# A nanobody against a Yersiniaceae pyrimidine/purine nucleoside phosphorylase

The binder covered a patch of strands and adjoining loops on this phosphorylase, where hydrophobic side chains lay among several glutamates and a lysine.

Target: MLKVNEYFAGKVKSIGFDSSSIGLTSVGVMEEGEYTFSSAQPEEMTVITGALKVLLPGAPDWQVFMPSEKFFVPGHSEFNLLYAVI

Starting nanobody: QVQLQESGGGSVQAGGSLTLSCAASGYTFKLDVMGWFRQAPGKENEGVAAINTGTGRATYADSVKGRFTISRDNAKDTVYLRMNSLKPEDTAIYYCASVRLDEVRREPYYYWGQGTQVTVSS

Here is the predicted structure of the unmutated complex.
Amino acid sequence: MLKVNEYFAGKVKSIGFDSSSIGLTSVGVMEEGEYTFSSAQPEEMTVITGALKVLLPGAPDWQVFMPSEKFFVPGHSEFNLLYAVI
Amino acid sequence: QVQLQESGGGSVQAGGSLTLSCAASGYTFKLDVMGWFRQAPGKENEGVAAINTGTGRATYADSVKGRFTISRDNAKDTVYLRMNSLKPEDTAIYYCASVRLDEVRREPYYYWGQGTQVTVSS
Repeated sequence: MLKVNEYFAGKVKSIGFDSSSIGLTSVGVMEEGEYTFSSAQPEEMTVITGALKVLLPGAPDWQVFMPSEKFFVPGHSEFNLLYAVI
Repeated sequence: QVQLQESGGGSVQAGGSLTLSCAASGYTFKLDVMGWFRQAPGKENEGVAAINTGTGRATYADSVKGRFTISRDNAKDTVYLRMNSLKPEDTAIYYCASVRLDEVRREPYYYWGQGTQVTVSS
């Protein structure tokens, strides 16, 4: 079942679904800019296009992720990110 | 002021190879992503390849995968685009580009080179 979500006054949109290979997941799009995301459950984030610079919970510094790179977000957390269309 | 200087463009026959270079200079902050765009006559800009300057991981347009390789000199702010098995459709002006994701201002900043011509004849 597809679940459509919208965040940040429409600047971020996602479609949630259940994948046979990876379980419950979503695909999202966002405009360039800065965001503070929150997550109720542990998530693995994979960049498909553009670049993210992320300050993860407990991390000493920001990290940059490009397409095919991934990072883990703990549950019940907030994290900051910057997104650029490259 | 950030400057991106391209070199290595020129003319080559189909099947040939060229390597483009892009040297970044002008200040002491980190560019987060560096890469290449191209513009062929009568066409829109197309992203070609990009590299994460921190991890060295690269991404490519489908049209160049397996033929082009982007790399970075860790000791210098220089990126390279090695272009093999060149085709006439690779003819374009190639632009070096970079982005800094600025943590203080919370904004991306883009920098562009002047372009270098690559011509592939059949």

All structures and effects were computed, not measured. Numbering runs sequentially along each chain, without an antibody scheme. Each mutant was built on and compared with the reference, the best design up to that point.

## CDR1 and the surface around target K53 and M66

D32->N was strongly disfavored by the calculation. Binder D32 had formed a salt bridge with target K53 and rested against V64. The mutant could not be placed reliably, but asparagine keeps aspartate's size without its charge, suggesting that the ion pair mattered.

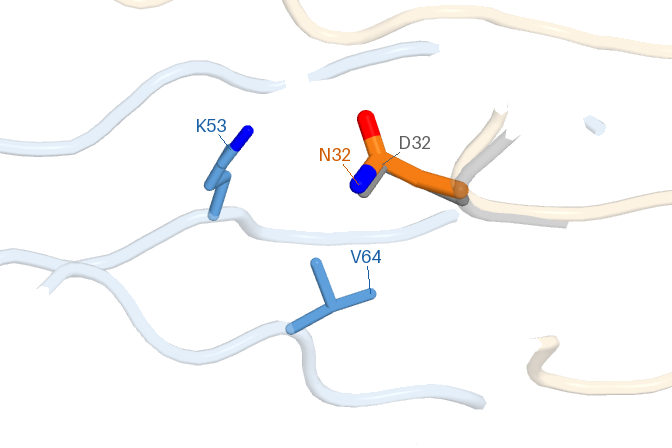
D32->N beside target K53 and V64, with the old side chain gray, the new one orange and target residues blue. These views use one predicted model apiece and draw its polar contacts as dashes; the text goes by what most predictions agree on, which may be fewer bonds.

V33->F was predicted to bind far worse. The valine had nestled against target M66 and I86. No dependable complex emerged, perhaps because a phenyl ring needed more room than this site offered.

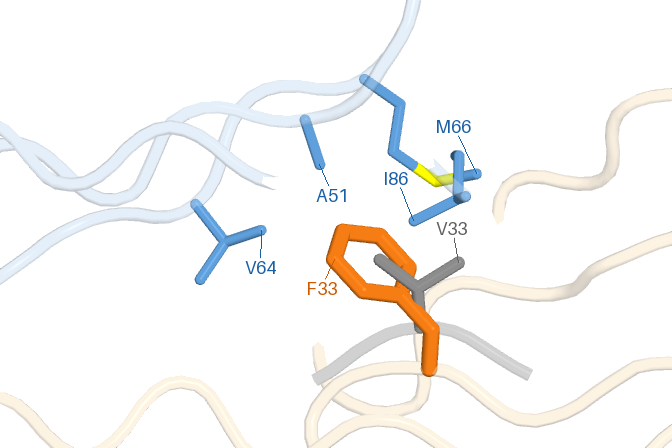
V33->F with target A51, V64, M66 and I86.

The calculation also strongly disfavored D32->M + T59->L. Binder T59, in CDR2, had touched target M66 and P67. The binding geometry was uncertain and the replacements could not be separated, although removing the charge facing target K53 was again a plausible cause.

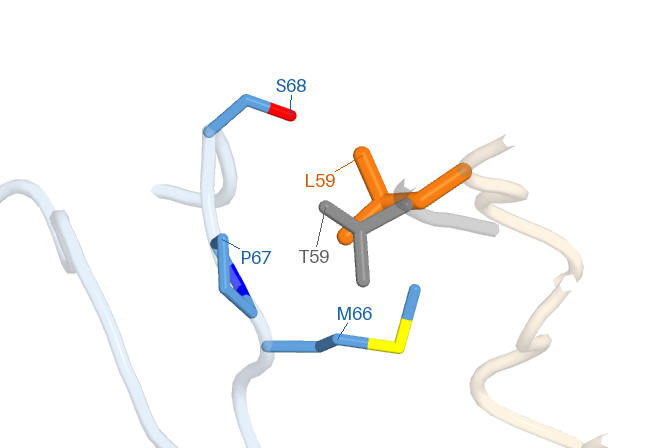
T59->L with target M66, P67 and S68.

## The CDR2 and CDR3 contacts

Y110->N left predicted binding about unchanged and was not kept. Asparagine preserved the hydrogen bonds to target E32 and the V85 backbone while giving up the ring's packing on both, so the polar contacts seemed to matter more here. Binder L101 and P108 gained packing, and N52 lost its hydrogen bond to target E69.

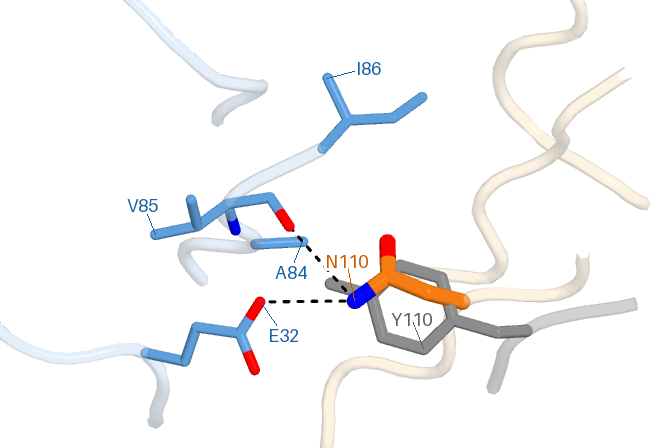
Y110->N with target E32, A84, V85 and I86.

T55->H + T59->N + L101->T was predicted to bind much worse. Binder T55 had hydrogen-bonded to target E69, T59 had met M66 and P67, and L101 had lain across A51, K53, L82 and A84. A small polar threonine might cover that largely nonpolar patch poorly, but without a trustworthy model no single replacement could be blamed.

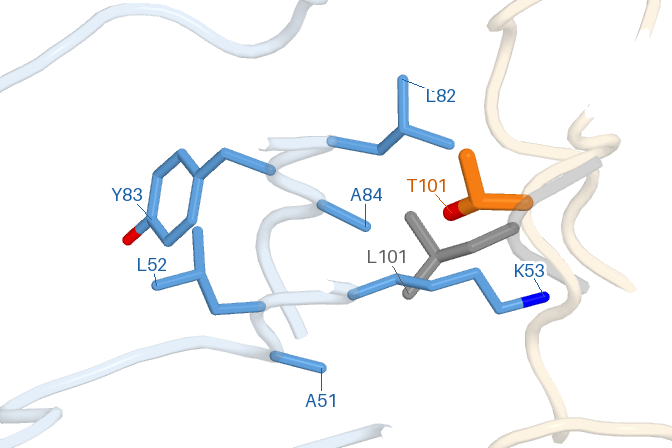
L101->T with target A51, K53, L82 and A84.

T55->D + T59->K + R106->D was disfavored and gave no settled placement. Binder R106 had paired with target E34 and leaned on W62 and L82. Aspartates at 55 and 106 would face target E69 and E34, respectively, making repulsion a reasonable guess.

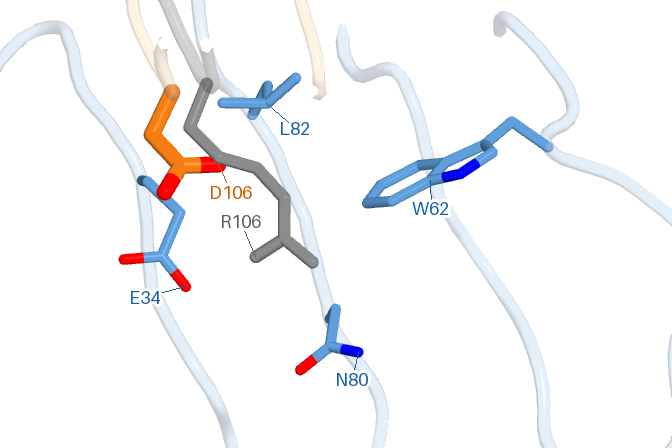
R106->D with target E34, W62, N80 and L82.

For G54->N + E103->D, the prediction was worse binding. Binder position 54 made no consistent contact before or after. The shorter acid at 103 retained the salt bridge to target K53, the packing on K53 and W62, and the proximity to negatively charged D61. Elsewhere, binder N52 lost its bond to target E69, and Y110 its packing on V85. These changes did not clearly explain the decline.

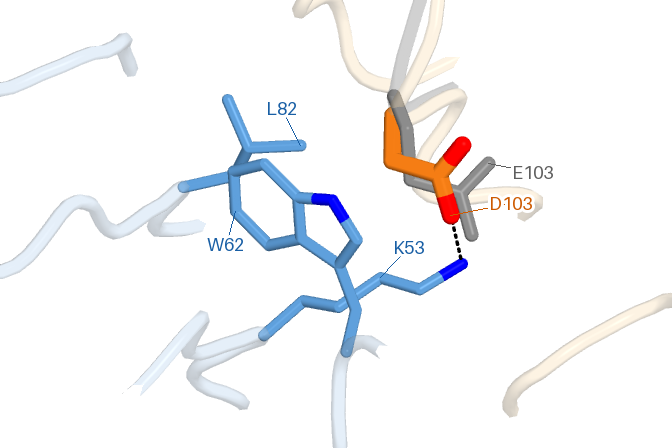
E103->D with target K53, W62 and L82.

N52->Q + E103->W was disfavored as well. Binder N52 had hydrogen-bonded to target E69 and the V64 backbone while touching M66. A longer amide could have upset that geometry, or tryptophan could have crowded target K53 and W62, but the modelled complex was too uncertain to tell.

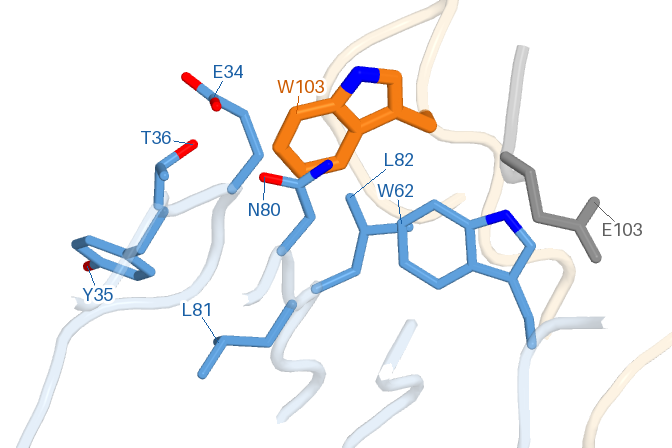
E103->W with target E34, T36, W62, N80 and L82.

A50->I + L101->F + Y110->F was predicted to bind worse, with no reliable arrangement of the chains. The mutant enlarged binder A50, which had only grazed target M66, put a ring at 101, and removed the hydroxyl from Y110, a hydrogen-bond partner of target E32. Their separate effects were unknown.

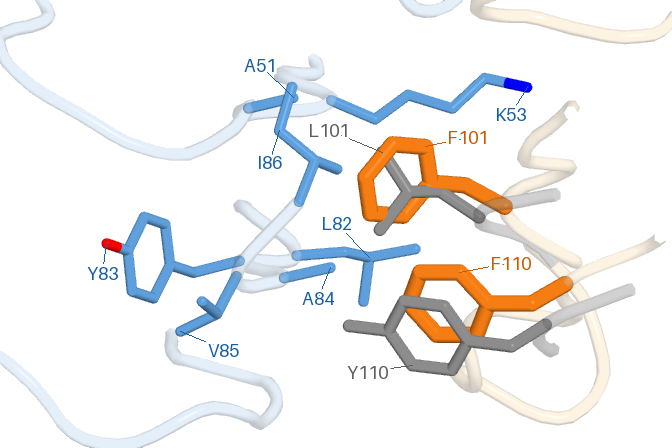
L101->F + Y110->F with target A51, K53, L82, A84 and V85.

The calculation disfavored D102->E. Binder D102 had merely brushed target L82, and the mutant's position was poorly defined. The contacts did not explain why one extra methylene mattered.

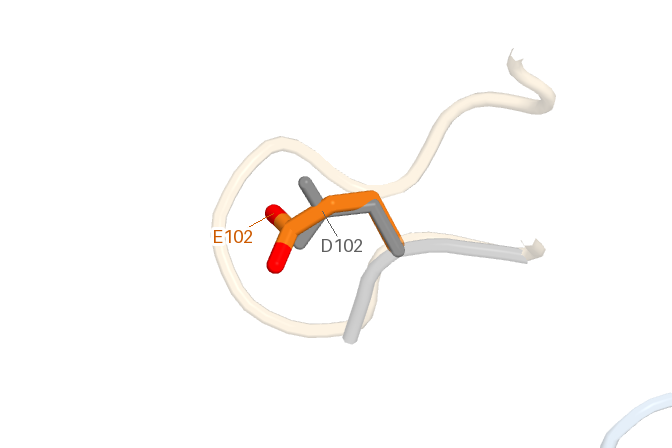
D102->E, with no target residue near enough to be drawn.

R57->T + E103->T was predicted to bind better and became the reference. Binder T57 hydrogen-bonded to target E69, replacing arginine's salt bridge there, and the bond to S68 disappeared. Binder T103 still lay against target K53 and W62 but no longer formed a salt bridge or held a negative charge near D61. Relief of that repulsion may have outweighed the lost ion pairs. Binder T55 also gained packing on target E69, while Y110 lost its packing on E32 and V85.

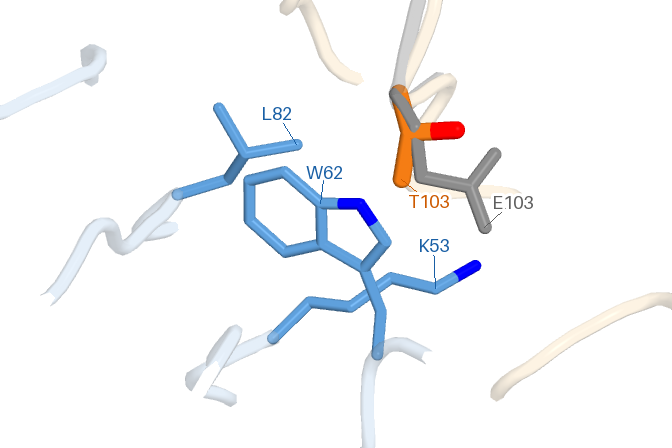
E103->T with target K53, W62 and L82.

## The patch around target L82 and A84, and its surroundings

L101->W was disfavored relative to this new reference. The indole kept leucine's packing on target K53, L82 and A84 and reached Y83, while the backbone hydrogen bond to K53 was lost. Wider coverage was therefore not sufficient, and the double ring may have been too bulky.

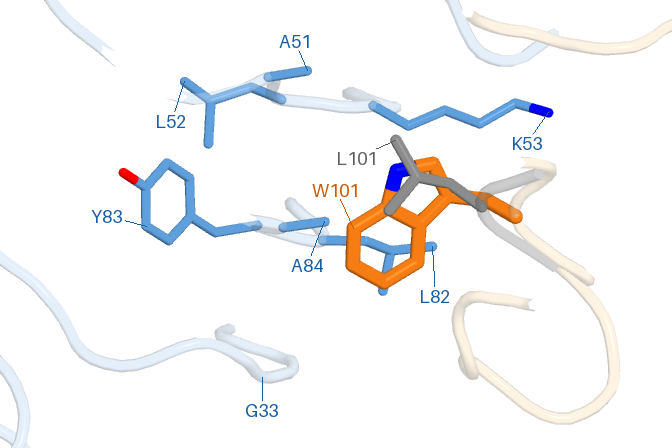
L101->W with target K53, L82, Y83 and A84.

I51->V made little difference to the prediction and was not adopted. Either binder side chain only skimmed target M66, consistent with a minor role at the interface.

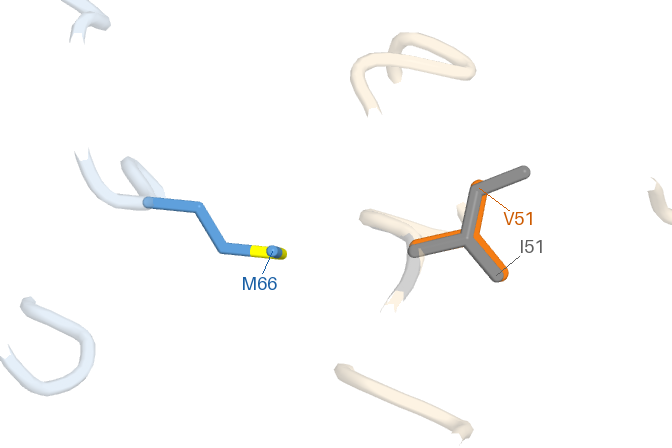
I51->V with target M66.

A50->Y + L101->K was predicted to bind far worse and yielded no credible placement. Tyrosine may have overfilled the space where binder A50 lightly met target M66 and I86. Lysine would also bring a positive charge onto the nonpolar patch beside target K53. Either could have been responsible.

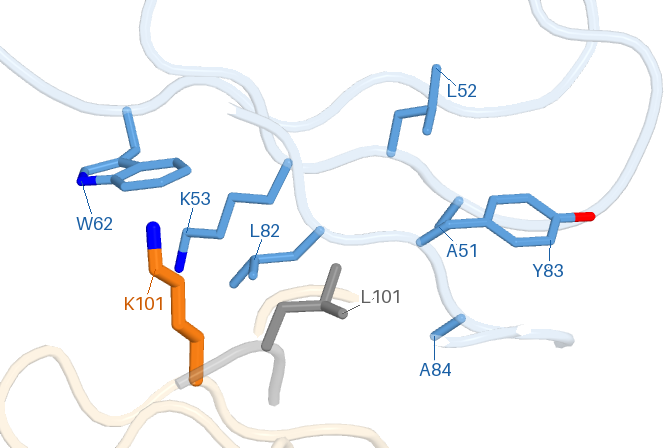
L101->K, with the mutant laid onto the earlier design's pose, near target K53, L82 and A84.

The calculation was essentially indifferent to L101->I, so leucine stayed. Isoleucine reproduced the backbone hydrogen bond to target K53 and the packing on K53, L82 and A84, suggesting that the patch accepted either branching pattern.

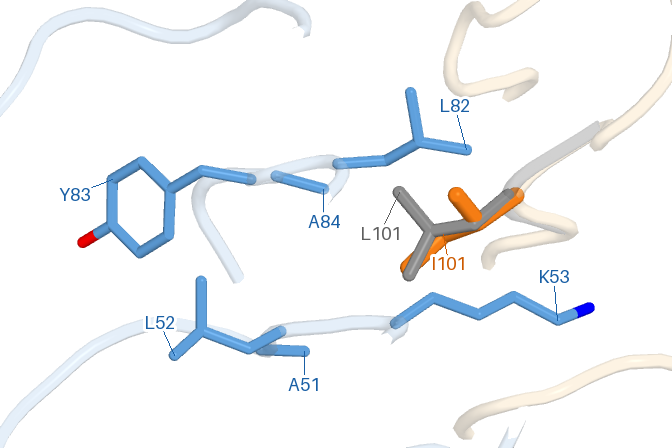
L101->I with target K53, L82 and A84.

D102->M + R106->K + P108->I was predicted to bind worse. Binder K106 kept the salt bridge to target E34 but lost arginine's packing on W62 and L82. Binder M102 still hardly reached target L82, and I108 met A84 as proline had. The missing packing at 106 was a plausible cause, though it was not tested alone.

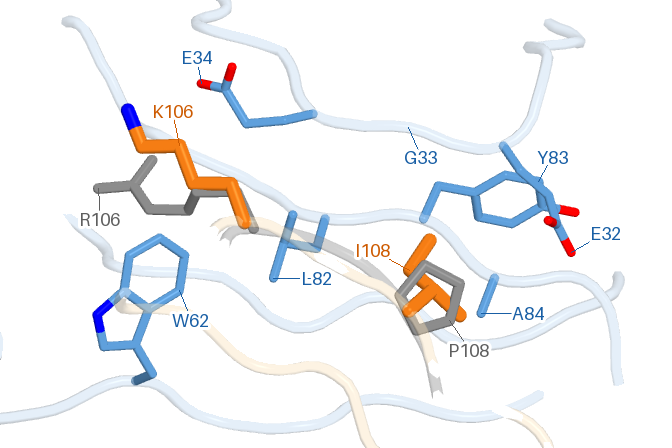
R106->K + P108->I with target E34, W62, L82 and A84.

L101->F + P108->L + Y110->R was favored by the calculation and carried forward. Binder F101 gave up the backbone hydrogen bond to target K53 but added A51 and Y83 to its packing partners. Since tryptophan had lost the same bond, that loss alone seemed not to decide the outcome. Binder L108 touched target G33 as well as A84, and R110 formed a salt bridge with E32 while preserving the bond to the V85 backbone. Binder framework residue F37 reached target I86, and CDR2 exchanged several contacts. Broader nonpolar coverage and the new ion pair may both have helped. Phenylalanine at 101 had earlier appeared in a disfavored combination, so it could not be credited alone.

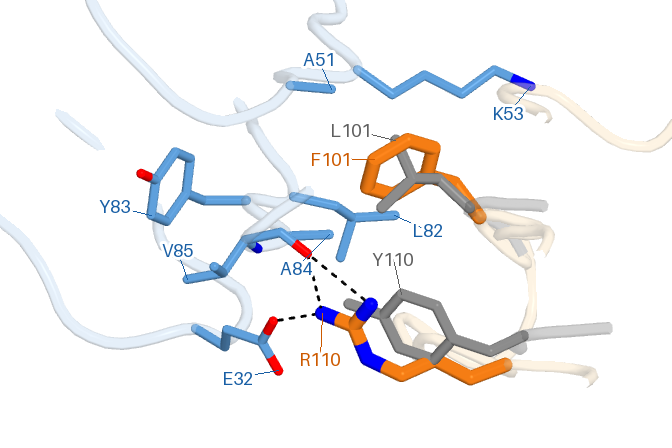
L101->F + Y110->R with target E32, A51, K53, L82, Y83, A84 and V85.

## CDR2 at target E69

T57->R was predicted to bind better and was kept. The restored arginine replaced threonine's hydrogen bond to target E69 with a salt bridge and also lay against M66. Binder A50 and V99 gained packing on target I86 and A84, respectively. This suggested that E103->T had driven the earlier paired improvement, although CDR3 had changed in between.

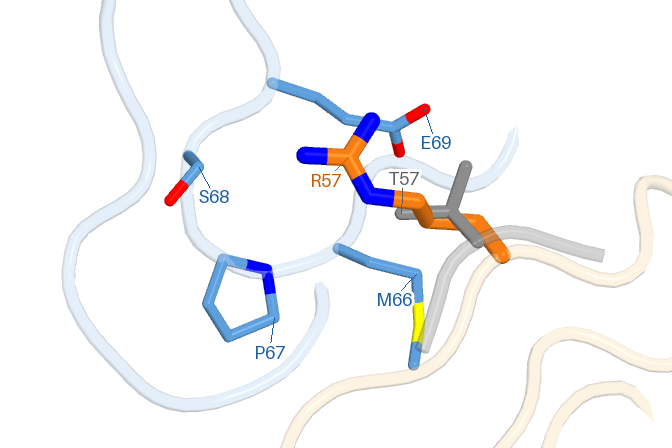
T57->R with target M66, P67, S68 and E69.

## The interface as a whole

The best design carried L101->F + E103->T + P108->L + Y110->R. It had a confidently modelled interface and was predicted to bind far better than the starting nanobody.

Final nanobody: QVQLQESGGGSVQAGGSLTLSCAASGYTFKLDVMGWFRQAPGKENEGVAAINTGTGRATYADSVKGRFTISRDNAKDTVYLRMNSLKPEDTAIYYCASVRFDTVRRELYRYWGQGTQVTVSS

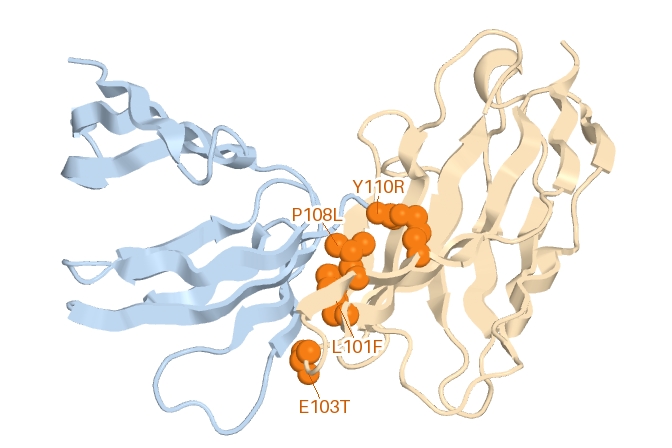
The final complex, with the target pale blue, the binder pale orange and side chains that differ from the start as orange spheres.

The predictions favored a nonpolar center surrounded by complementary charges. Binder position 101 suited leucine, isoleucine or, alongside L108 and R110, phenylalanine over target L82 and A84. Around it, the favored design placed binder D32 against target K53, and arginines at 57, 106 and 110 against target E69, E34 and E32. A small neutral threonine at binder 103 appeared preferable to an acid near target D61. Compact binder residues V33, A50 and N52 covered the region of target V64, M66 and I86.

The calculations argued against removing the charge at binder 32, placing a bulky ring at 33, using tryptophan at 101 or lengthening D102. With less certainty, because the replacements came in groups, they also disfavored enlarging binder A50 or N52, making 101 polar or charged, and replacing R106.